# An antibody against a Pseudomonas DUF6957 protein

A phenylalanine on a helix of the target, a DUF6957 family protein from Pseudomonas, is the landmark of this site: loops from both chains of an antibody Fv gather around its ring. Nearby, target loops and strands offer a mixture of aromatic, hydroxyl-bearing and charged side chains.

Target: MSQRFPQKPYCLIRDWTIFHIEVTADELSKVHATGQLPMVVFAHSVAEDSQGRFERGDWVRSTMCTSFNEGVLFETRNTVYALIGPGHEQPATLKEVFSFC

Starting antibody: VH: QVQLQQSGPRLVRPSQTLSLTCAISGDSINSDIQLWSWIRQSPSRGLEWLGRTYPGQPSQNDYAVSVKSRITVNPDTSRNQFTLQLNSVTPEDTALYYCAREPVPDGPSRGLYFDYWGQGTLVTVSS VL: QSALTQPASVSGSPGQSITISCTGTSSDGVNINYVNWYQQHPDKAPKVLLYEVSKRASGVSSRFSGSKSGNTASLTISGLQAEDQADYHCSSYDSDLRVVFGGGTKLTVL

The predicted pose of the binder on its target:
């Protein structure tokens, strides 16, 4: 038993949209206080998931962003989403993000 | 392990405000996008979802149509708890009240369901 | 009237399989693809068994399975045991993410 715990899972995603969650000033302060950004990524197609949590071709919605390395890596508490190919960014409410079920 | 502990009065008079508190341990109310709900149960109506809070964005809270004019669900991040406030109660609001967590994991599923429930608080509305 | 309809009661003998239905109405916008199932023993809070029709919650026996056909989701309990005697509730979401519960089904183990 010499193997350490694995690195944070990664997920390669296509046809992605970064939603900038509409928040009040007070709400923004609360999001920042937890080390997060008011951003969620949605993707129509998973290309690969390092732990097999998502099937190829599945859609996925992230939780709140902790770090975004511009253009490439959208990190959340539990996953690093690698953005593949073209995508979009737009404002949204959380309810709008969840309504695409 | 996550636990939801409820508190509040068990008897409320008609026209008053019903107030219940749900204290969270083993998790943070604002650790990520998680949804926190109030649900009640009565013999005549079964389980009835009342509303939820988005603790980071409470301006976006959702409420059941039947109570939306009278209900507020308030998160309190400093005390790691959330409250139900139901105004202008009538005897028809007599029920067993539960709080529950509605997790939103990052990942493939957006299966919303209630994974942890409080112990329940029987609230009687009577003069 | 709930937008999700369940039979009021179901019964079965130990070792048998039983099925409980949960049917959405066409006019209410309830998404049958996200039906959840909860078990509730007397004097206890509900406990999630299945979510998203057929996915088992952590620690739930494989004796519990779920399916859908048309606008009906089904919970099947195989190898029925006395401890399965409880109330069973289905739930799902409408188009505004409001939660809808079925009326509940009392399962009696004979």
């Amino acid at each position: 038993m010499s193997q350490r715990f694995p690195q944070k899972p990664y997920c390669l995603i296509r046809d992605w949209t970064i939603f900038h969650i509409e928040v009040t000033a007070d709400e923004l302060s609360k999001v920042h206080a937890t080390g997060q950004l008011p951003m969620v990524v949605f993707a129509h197609s998973v290309a690969e998931d390092s732990q097999g949590r998502f099937e190829r071709g599945d859609w996925v919605r992230s939780t709140m962003c902790t770090s975004f390395n511009e253009g490439v890596l959208f990190e959340t508490r539990n996953t690093v989403y690698a953005l593949i190919g073209p995508g979009h960014e737009q404002p949204a409410t959380l309810k709008e993000v969840f309504s695409f079920c | 392990q996550v636990q939801l502990q409820q508190s509040g009065p068990r008897l409320v008079r008609p026209s008053q405000t019903l107030s219940l508190t749900c204290a969270i341990s083993g998790d943070s109310i604002n650790s990520d996008i998680q949804l926190w709900s109030w649900i009640r149960q009565s013999p005549s109506r079964g389980l009835e979802w009342l509303g939820r809070t988005y603790p980071g964005q409470p301006s976006q809270n959702d409420y059941a149509v039947s109570v939306k004019s009278r209900i507020t669900v308030n998160p309190d991040t400093s005390r790691n708890q959330f409250t139900l406030q139901l105004n202008s109660v009538t005897p028809e609001d007599t029920a067993l009240y539960y709080c529950a967590r509605e997790p939103v994991p990052d990942g493939p599923s957006r299966g919303l369901y209630f994974d942890y429930w409080g112990q329940g608080t029987l609230v009687t509305v009577s003069s | 009237q709930s937008a999700l309809t369940q039979p009021a009661s179901v019964s079965g003998s130990p070792g048998q399989s039983i099925t409980i239905s949960c049917t959405g109405t066409s006019s209410d916008g309830v998404n049958i693809n996200y039906v959840n199932w909860y078990q509730q023993h007397p004097d206890k809070a509900p406990k999630v068994l299945l979510y998203e029709v057929s996915k088992r919650a952590s620690g739930v026996s494989s004796r519990f399975s779920g399916s859908k056909s048309g606008n009906t989701a089904s919970l099947t309990i195989s190898g029925l045991q006395a401890e399965d005697q409880a109330d069973y509730h289905c739930s799902s979401y409408d188009s505004d993410l409001r939660v809808v519960f079925g009326g509940g089904t009392k399962l009696t183990v004979l």

Every structure here is computed, as is every verdict on whether an edit strengthens, weakens or maintains binding; nothing is measured. Antibody residues are labelled heavy or light and numbered sequentially along each chain. Each mutant is built on the running best, initially the starting antibody.

## The CDR3 loops

Q: Heavy Asp106, in CDR-H3, hydrogen-bonds to target Thr79. What follows from the edit heavy Asp106 to Gly?

A: The mutant ranks worse and is dropped. It cannot be placed reliably on the target. Glycine removes the carboxylate and makes the loop more flexible, and either could be responsible.

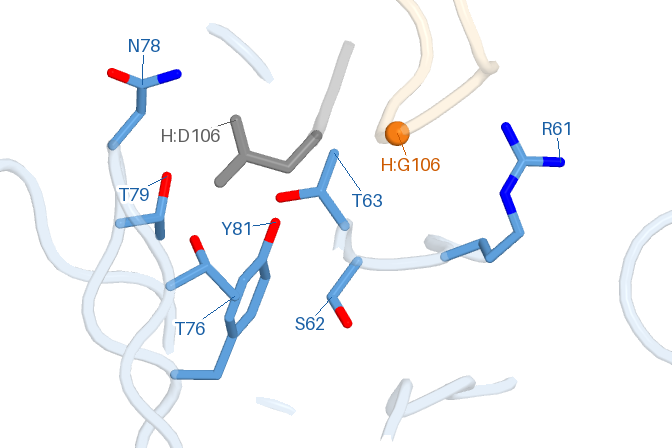
Heavy Asp106 to Gly, overlaid on the earlier pose near target Thr79 and Tyr81, with the old side chain gray, the new residue orange and target residues blue. Each close-up shows one of several predicted models, with close polar atoms joined by dashes; the text goes by what most predictions agree on, which may be fewer bonds.

Q: Light Leu97, in CDR-L3, rests against target Lys95 and the landmark Phe98. How does light Leu97 to Glu fare?

A: It ranks about level, and like any tie is not carried forward. The glutamate only grazes target Lys95 and Ser99, suggesting that the leucine's packing is dispensable.

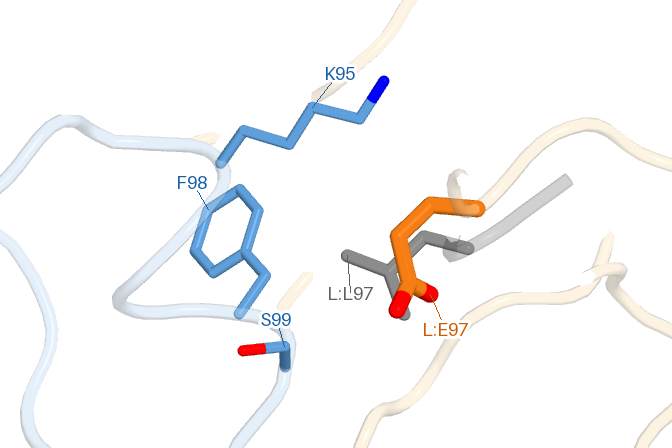
Light Leu97 to Glu beside target Lys95, Phe98 and Ser99.

Q: Heavy Arg110, in CDR-H3, touches target Cys101. What does heavy Arg110 to Leu do?

A: Predicted binding is essentially unchanged. Leucine makes only glancing contact with target Trp59, Arg61 and Phe98, so neither the charge nor the old contact seems essential.

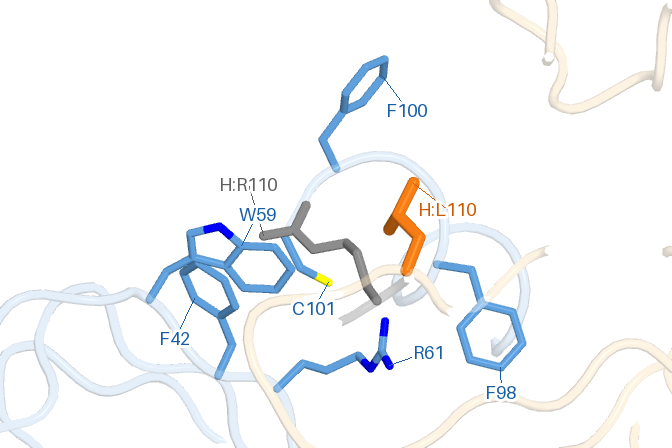
Heavy Arg110 to Leu among target Trp59, Arg61, Phe98 and Cys101.

Q: Heavy Arg110 to Tyr and light Leu97 to Phe put rings at both positions, the first by target Cys101, the second by target Lys95 and Phe98. What is the result?

A: The mutant scores alongside the running best. The tyrosine lies against target Trp59 and Phe100, while the phenylalanine keeps the leucine's partners. Extra aromatic surface here apparently brings no net benefit.

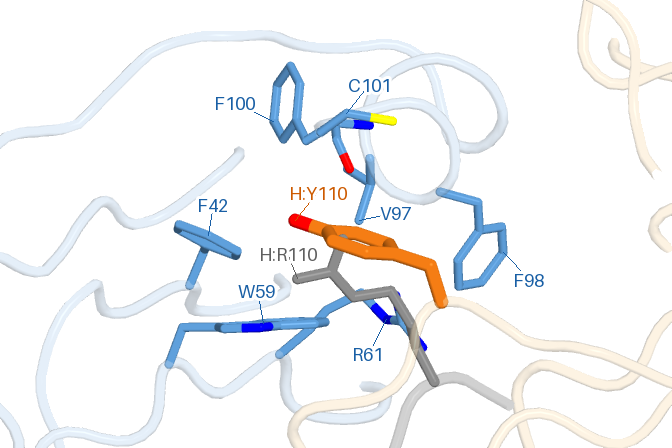
Heavy Arg110 to Tyr with target Trp59, Phe100 and Cys101.

## Around the target's helices

Q: In CDR-H2, heavy Gln57 contacts target Val23, Glu27 and Leu94, and heavy Pro58 leans on Glu27. How do heavy Gln57 to Thr and Pro58 to Arg perform together?

A: They are predicted to impair binding and are discarded. The threonine barely reaches target Glu27, the arginine lies against target Glu22, and heavy Asp32 loses its hydrogen bond to target Thr63. A shorter side chain or the loss of proline's rigidity may unsettle the loop, but the effects cannot be separated.

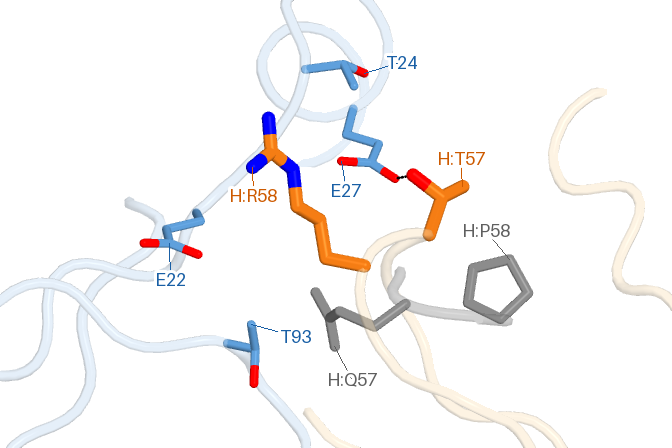
Heavy Gln57 to Thr and Pro58 to Arg near target Glu22 and Glu27, with the old binder overlaid on the new pose.

Q: Light Leu97 still meets target Lys95 and Phe98. What about light Leu97 to Gln?

A: The ranking hardly moves. Glutamine settles against target Phe100 instead. With acidic, aromatic and neutral polar replacements all tolerated, this position looks permissive.

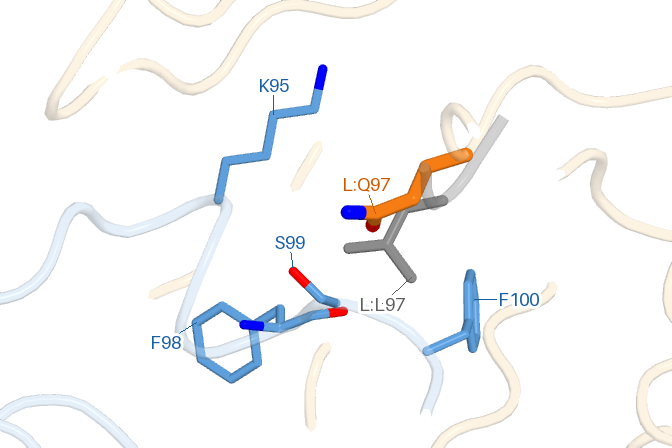
Light Leu97 to Gln with target Lys95, Phe98 and Phe100.

Q: Heavy Ser31, in CDR-H1, brushes target Gln36 and Arg77, while heavy Arg110 touches target Cys101. Where do heavy Ser31 to Glu and Arg110 to Val leave the design?

A: They leave it ranked about where it was. The glutamate forms a salt bridge with target Arg77 and the valine keeps the cysteine contact, but heavy Gln57 parts from target Leu94. The new charge pair may do little more than repay the cost of shedding water.

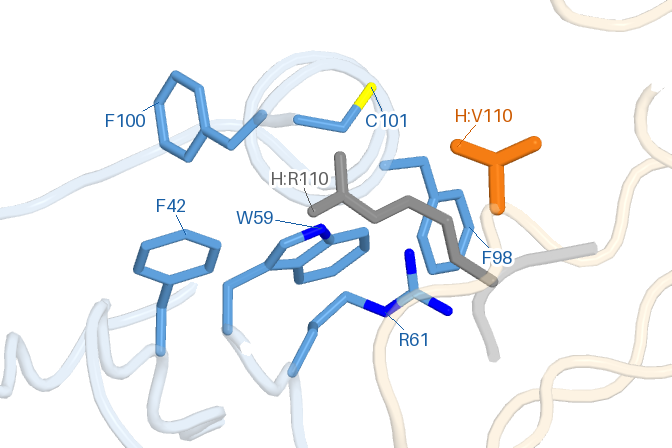
Heavy Arg110 to Val near target Trp59, Phe98 and Cys101.

Q: Heavy Tyr54, in CDR-H2, lies across target Leu94 and Phe98, and heavy Ser31 skims target Gln36 and Arg77. What comes of heavy Ser31 to Thr with Tyr54 to Thr?

A: Predicted binding holds steady. Heavy Thr31 remains peripheral, and heavy Thr54 keeps target Leu94 while giving up Phe98. Threonine's methyl group may preserve enough nonpolar contact to make the ring optional.

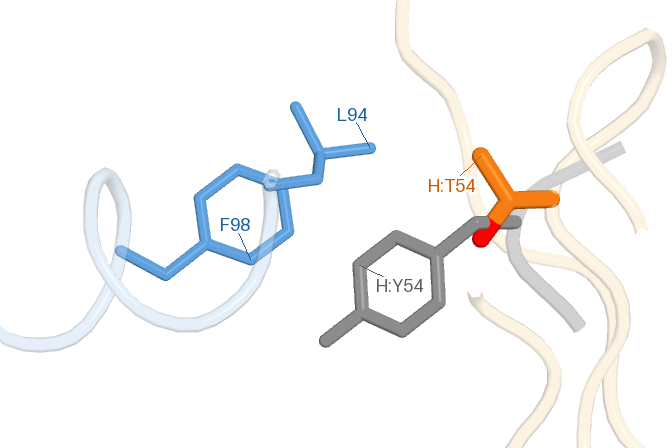
Heavy Tyr54 to Thr facing target Leu94 and Phe98.

Q: Heavy Gln57 sits among target Val23, Glu27 and Leu94. How does heavy Gln57 to His compare?

A: The two designs rank alike. Histidine retains target Val23 and Leu94 and exchanges Glu27 for Ile21, plausibly an even trade between polar side chains of similar size.

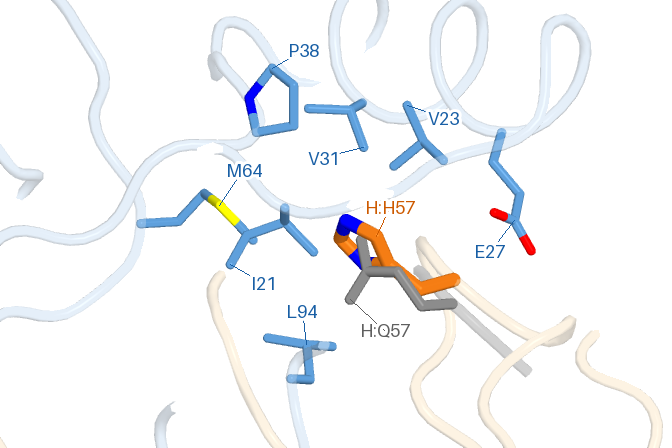
Heavy Gln57 to His among target Ile21, Val23, Glu27 and Leu94.

## The tip of CDR-H3 and the aromatic contacts

Q: Heavy Gly107 lightly touches target Phe54, Val60 and Arg61, and heavy Pro108 rests on that same phenylalanine. What is the effect of heavy Gly107 to Trp with Pro108 to Ile?

A: This mutant scores below the running best and is set aside. The tryptophan meets target Arg53 and Phe54 and makes a backbone-to-backbone hydrogen bond with Arg61; the isoleucine touches target Phe54 and Trp59. Heavy Pro58 leaves target Glu27, but the contacts do not clearly explain the decline. Perhaps the bulkier pair strains a turn suited to glycine and proline.

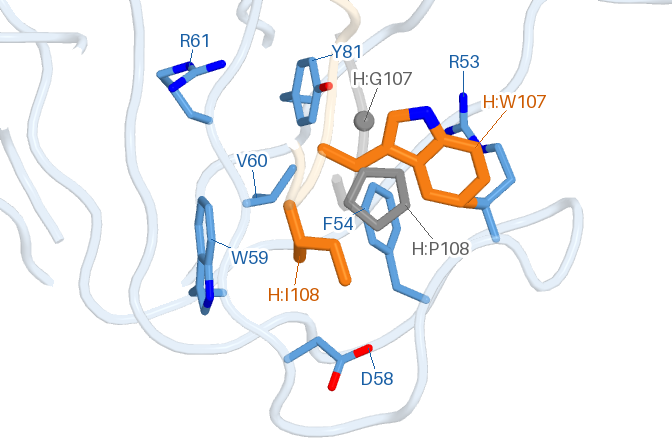
Heavy Gly107 to Trp and Pro108 to Ile with target Arg53, Phe54, Trp59 and Arg61.

Q: Heavy Tyr54 covers target Leu94 and Phe98, and heavy Pro108 contacts target Phe54. What happens with heavy Tyr54 to Asp and Pro108 to Val?

A: The mutant ranks far worse and is rejected. No dependable bound arrangement emerges. Burying a carboxylate against nonpolar side chains is a likely cost, though the valine may also disturb CDR-H3.

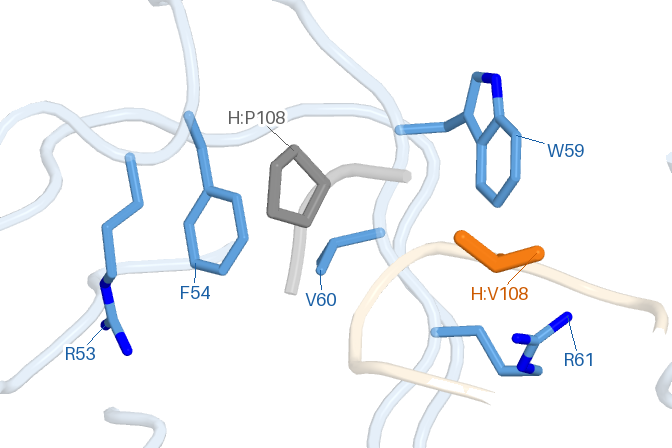
Heavy Pro108 to Val, overlaid on the earlier pose near target Phe54 and Trp59.

Q: Heavy Asp106 bonds to target Thr79, and heavy Pro108 lies on target Phe54. How does heavy Asp106 to Glu fare together with Pro108 to Gly?

A: It is roughly a tie, so neither edit is kept. The glutamate hydrogen-bonds to target Thr76, Thr79 and Tyr81, while the glycine scarcely meets target Phe54, Trp59 and Val60. A gain at one position could be masking a loss at the other.

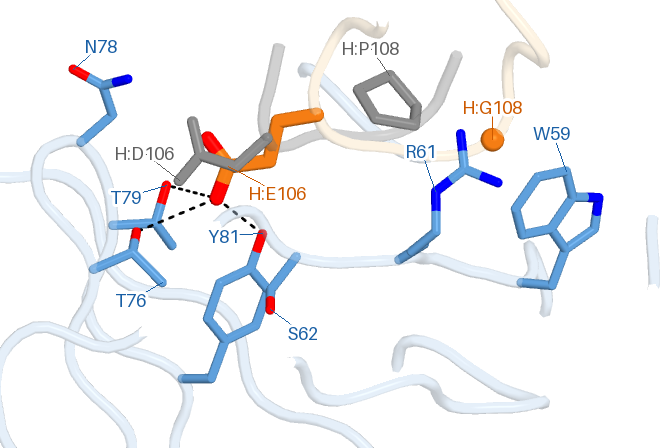
Heavy Asp106 to Glu and Pro108 to Gly with target Trp59, Thr76, Thr79 and Tyr81.

Q: What does heavy Pro108 to Ala do alone, replacing the ring that touches target Phe54?

A: It leaves predicted binding much the same. Alanine contacts target Trp59 instead, so a small nonpolar side chain seems able to stand in for proline.

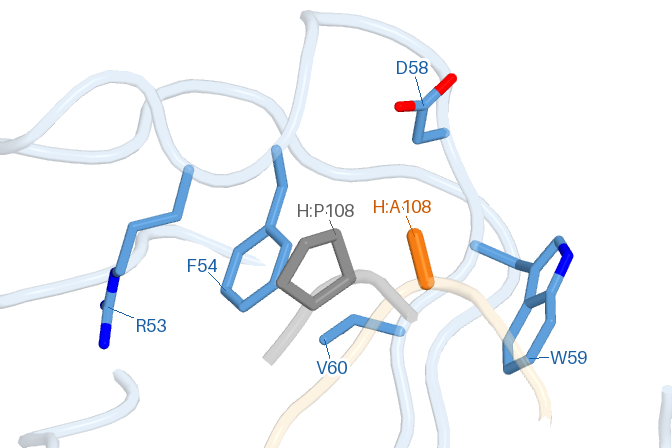
Heavy Pro108 to Ala beside target Phe54 and Trp59.

## The target's Leu94 to Phe98 face

Q: Heavy Leu35, in CDR-H1, just reaches target Phe98, while heavy Tyr54 presses on target Leu94 and Phe98. What results from heavy Leu35 to Ile with Tyr54 to Asp?

A: The pair is predicted to impair binding severely and is dropped. Its placement is too uncertain to assign contacts. Both mutants carrying heavy Asp54 fall steeply, whereas threonine is tolerated there. That points to charge on this nonpolar patch, although the aspartate is never tested alone.

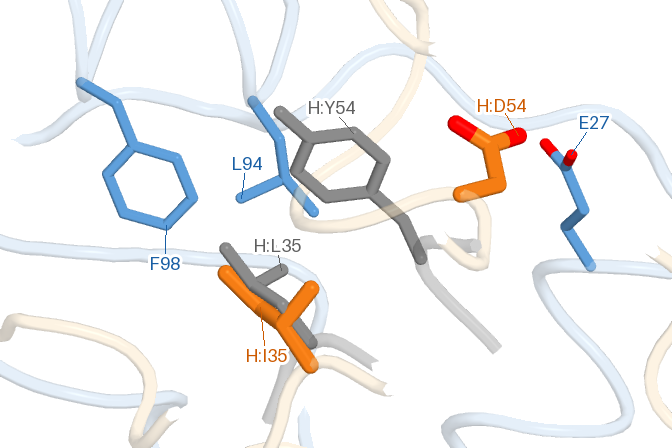
Heavy Tyr54 to Asp and Leu35 to Ile, overlaid on the earlier pose near target Glu27, Leu94 and Phe98.

Q: Heavy Gln60, in CDR-H2, sits against target Thr93. Where does heavy Gln60 to Asp rank?

A: It ranks worse, so glutamine stays. Aspartate only skirts target Thr93, Leu94 and Lys95. It is probably too short to keep the packing, and its charge finds no salt bridge with the lysine.

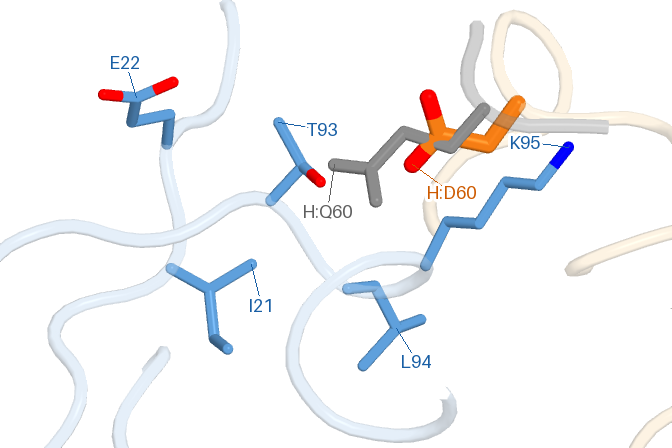
Heavy Gln60 to Asp near target Thr93, Leu94 and Lys95.

## CDR-H3 and CDR-H1

Q: Heavy Asp106 still has its hydrogen bond to target Thr79. What does heavy Asp106 to Glu do alone?

A: It is predicted to improve binding, and this mutant becomes the running best. Glutamate hydrogen-bonds to target Thr79 and Tyr81, forms a salt bridge with Arg53, and lies against Phe54 and Ser62. Elsewhere, heavy Asp32 gains a salt bridge with target Arg77. The extra methylene probably lets the carboxylate reach more of this polar cluster. By comparison, heavy Pro108 to Gly appears to have cancelled this benefit in the earlier double mutant.

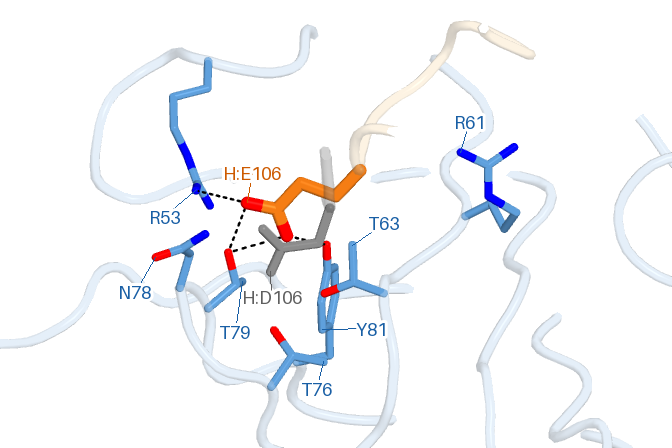
Heavy Asp106 to Glu among target Arg53, Thr79 and Tyr81.

Q: In the new running best, heavy Leu35 rests on target Phe98, and heavy Ser109, in CDR-H3, grazes target Trp59 and Arg61. What follows from heavy Leu35 to Ile with Ser109 to Ile?

A: The mutant scores above the running best, and both edits are carried forward. Heavy Ile35 stays on target Phe98, and the backbone of heavy Ile109 hydrogen-bonds to target Arg61. Heavy Gln60 gains hydrogen bonds to the backbone of target Glu22 and Leu94, although heavy Asp32 loses its salt bridge. The branched side chains may steady their loops, but neither edit can be credited alone.

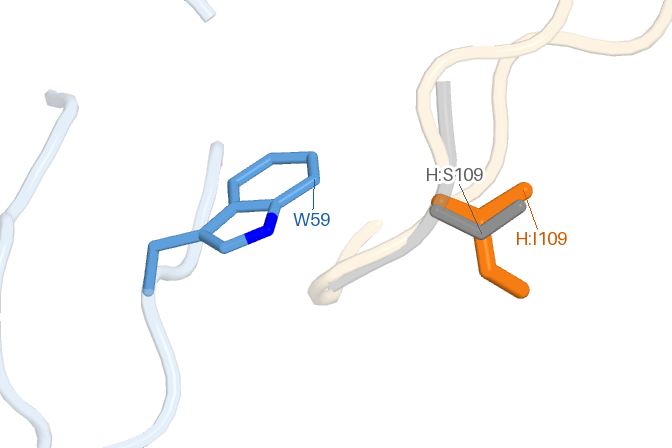
Heavy Ser109 to Ile beside target Trp59.

Q: Heavy Ser31 now brushes target Gln36, and heavy Asp32 has only faint contact with target Gln36, Thr63, Met64 and Arg77. How do heavy Ser31 to Leu and Asp32 to Ser fare?

A: They rank worse and are not kept. The leucine finds target Lys30 and Val31, but the serine has no lasting partner. Heavy Pro58 and Ser59 also lose their hold on target Glu27, suggesting that the antibody shifts at the expense of CDR-H2.

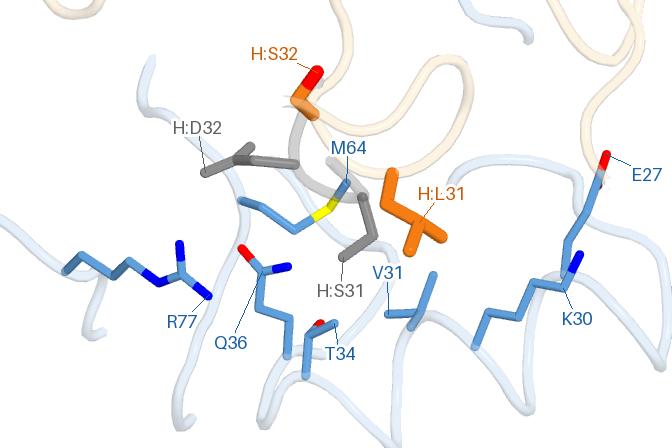
Heavy Ser31 to Leu and Asp32 to Ser with target Glu27, Lys30, Val31 and Arg77.

## The whole interface

The overall best design carries heavy Leu35 to Ile, Asp106 to Glu and Ser109 to Ile. It ranks far better than the start, and its interface is modelled with confidence.

Final antibody: VH: QVQLQQSGPRLVRPSQTLSLTCAISGDSINSDIQIWSWIRQSPSRGLEWLGRTYPGQPSQNDYAVSVKSRITVNPDTSRNQFTLQLNSVTPEDTALYYCAREPVPEGPIRGLYFDYWGQGTLVTVSS VL: QSALTQPASVSGSPGQSITISCTGTSSDGVNINYVNWYQQHPDKAPKVLLYEVSKRASGVSSRFSGSKSGNTASLTISGLQAEDQADYHCSSYDSDLRVVFGGGTKLTVL

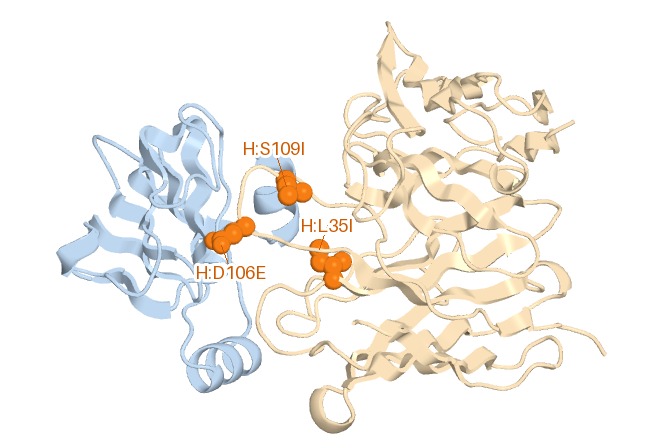
The final complex, with the target pale blue, the binder pale orange and the side chains that differ from the start as orange spheres.

The predictions most clearly favor a long acidic side chain at heavy position 106, where glutamate reaches target Arg53, Thr79 and Tyr81. Next to it, they favor a compact turn: heavy Gly107 followed by proline, or alanine in the starting background, near target Phe54 and Trp59. In the best design, this loop's backbone hydrogen-bonds to target Arg61.

Around target Leu94 and Phe98, the favored surface is largely nonpolar, supplied by heavy Ile33, Ile35, Tyr54 and Val104. The isoleucines at heavy positions 35 and 109 are supported as a pair. Polar contacts border this patch: heavy Ser59 with target Glu27, heavy Gln60 with the target backbone, and heavy Asp62 with target Lys95. Heavy position 110 and light position 97 accept varied chemistry without predicted gain.

The predictions disfavor glycine at heavy position 106, aspartate at heavy position 60 and, most strongly, mutants with aspartate at heavy position 54. They also argue against a bulky pair at heavy positions 107 and 108, and for caution with paired edits at heavy positions 31 and 32 or 57 and 58, where the lower-ranked mutants loosen contact with target Glu27.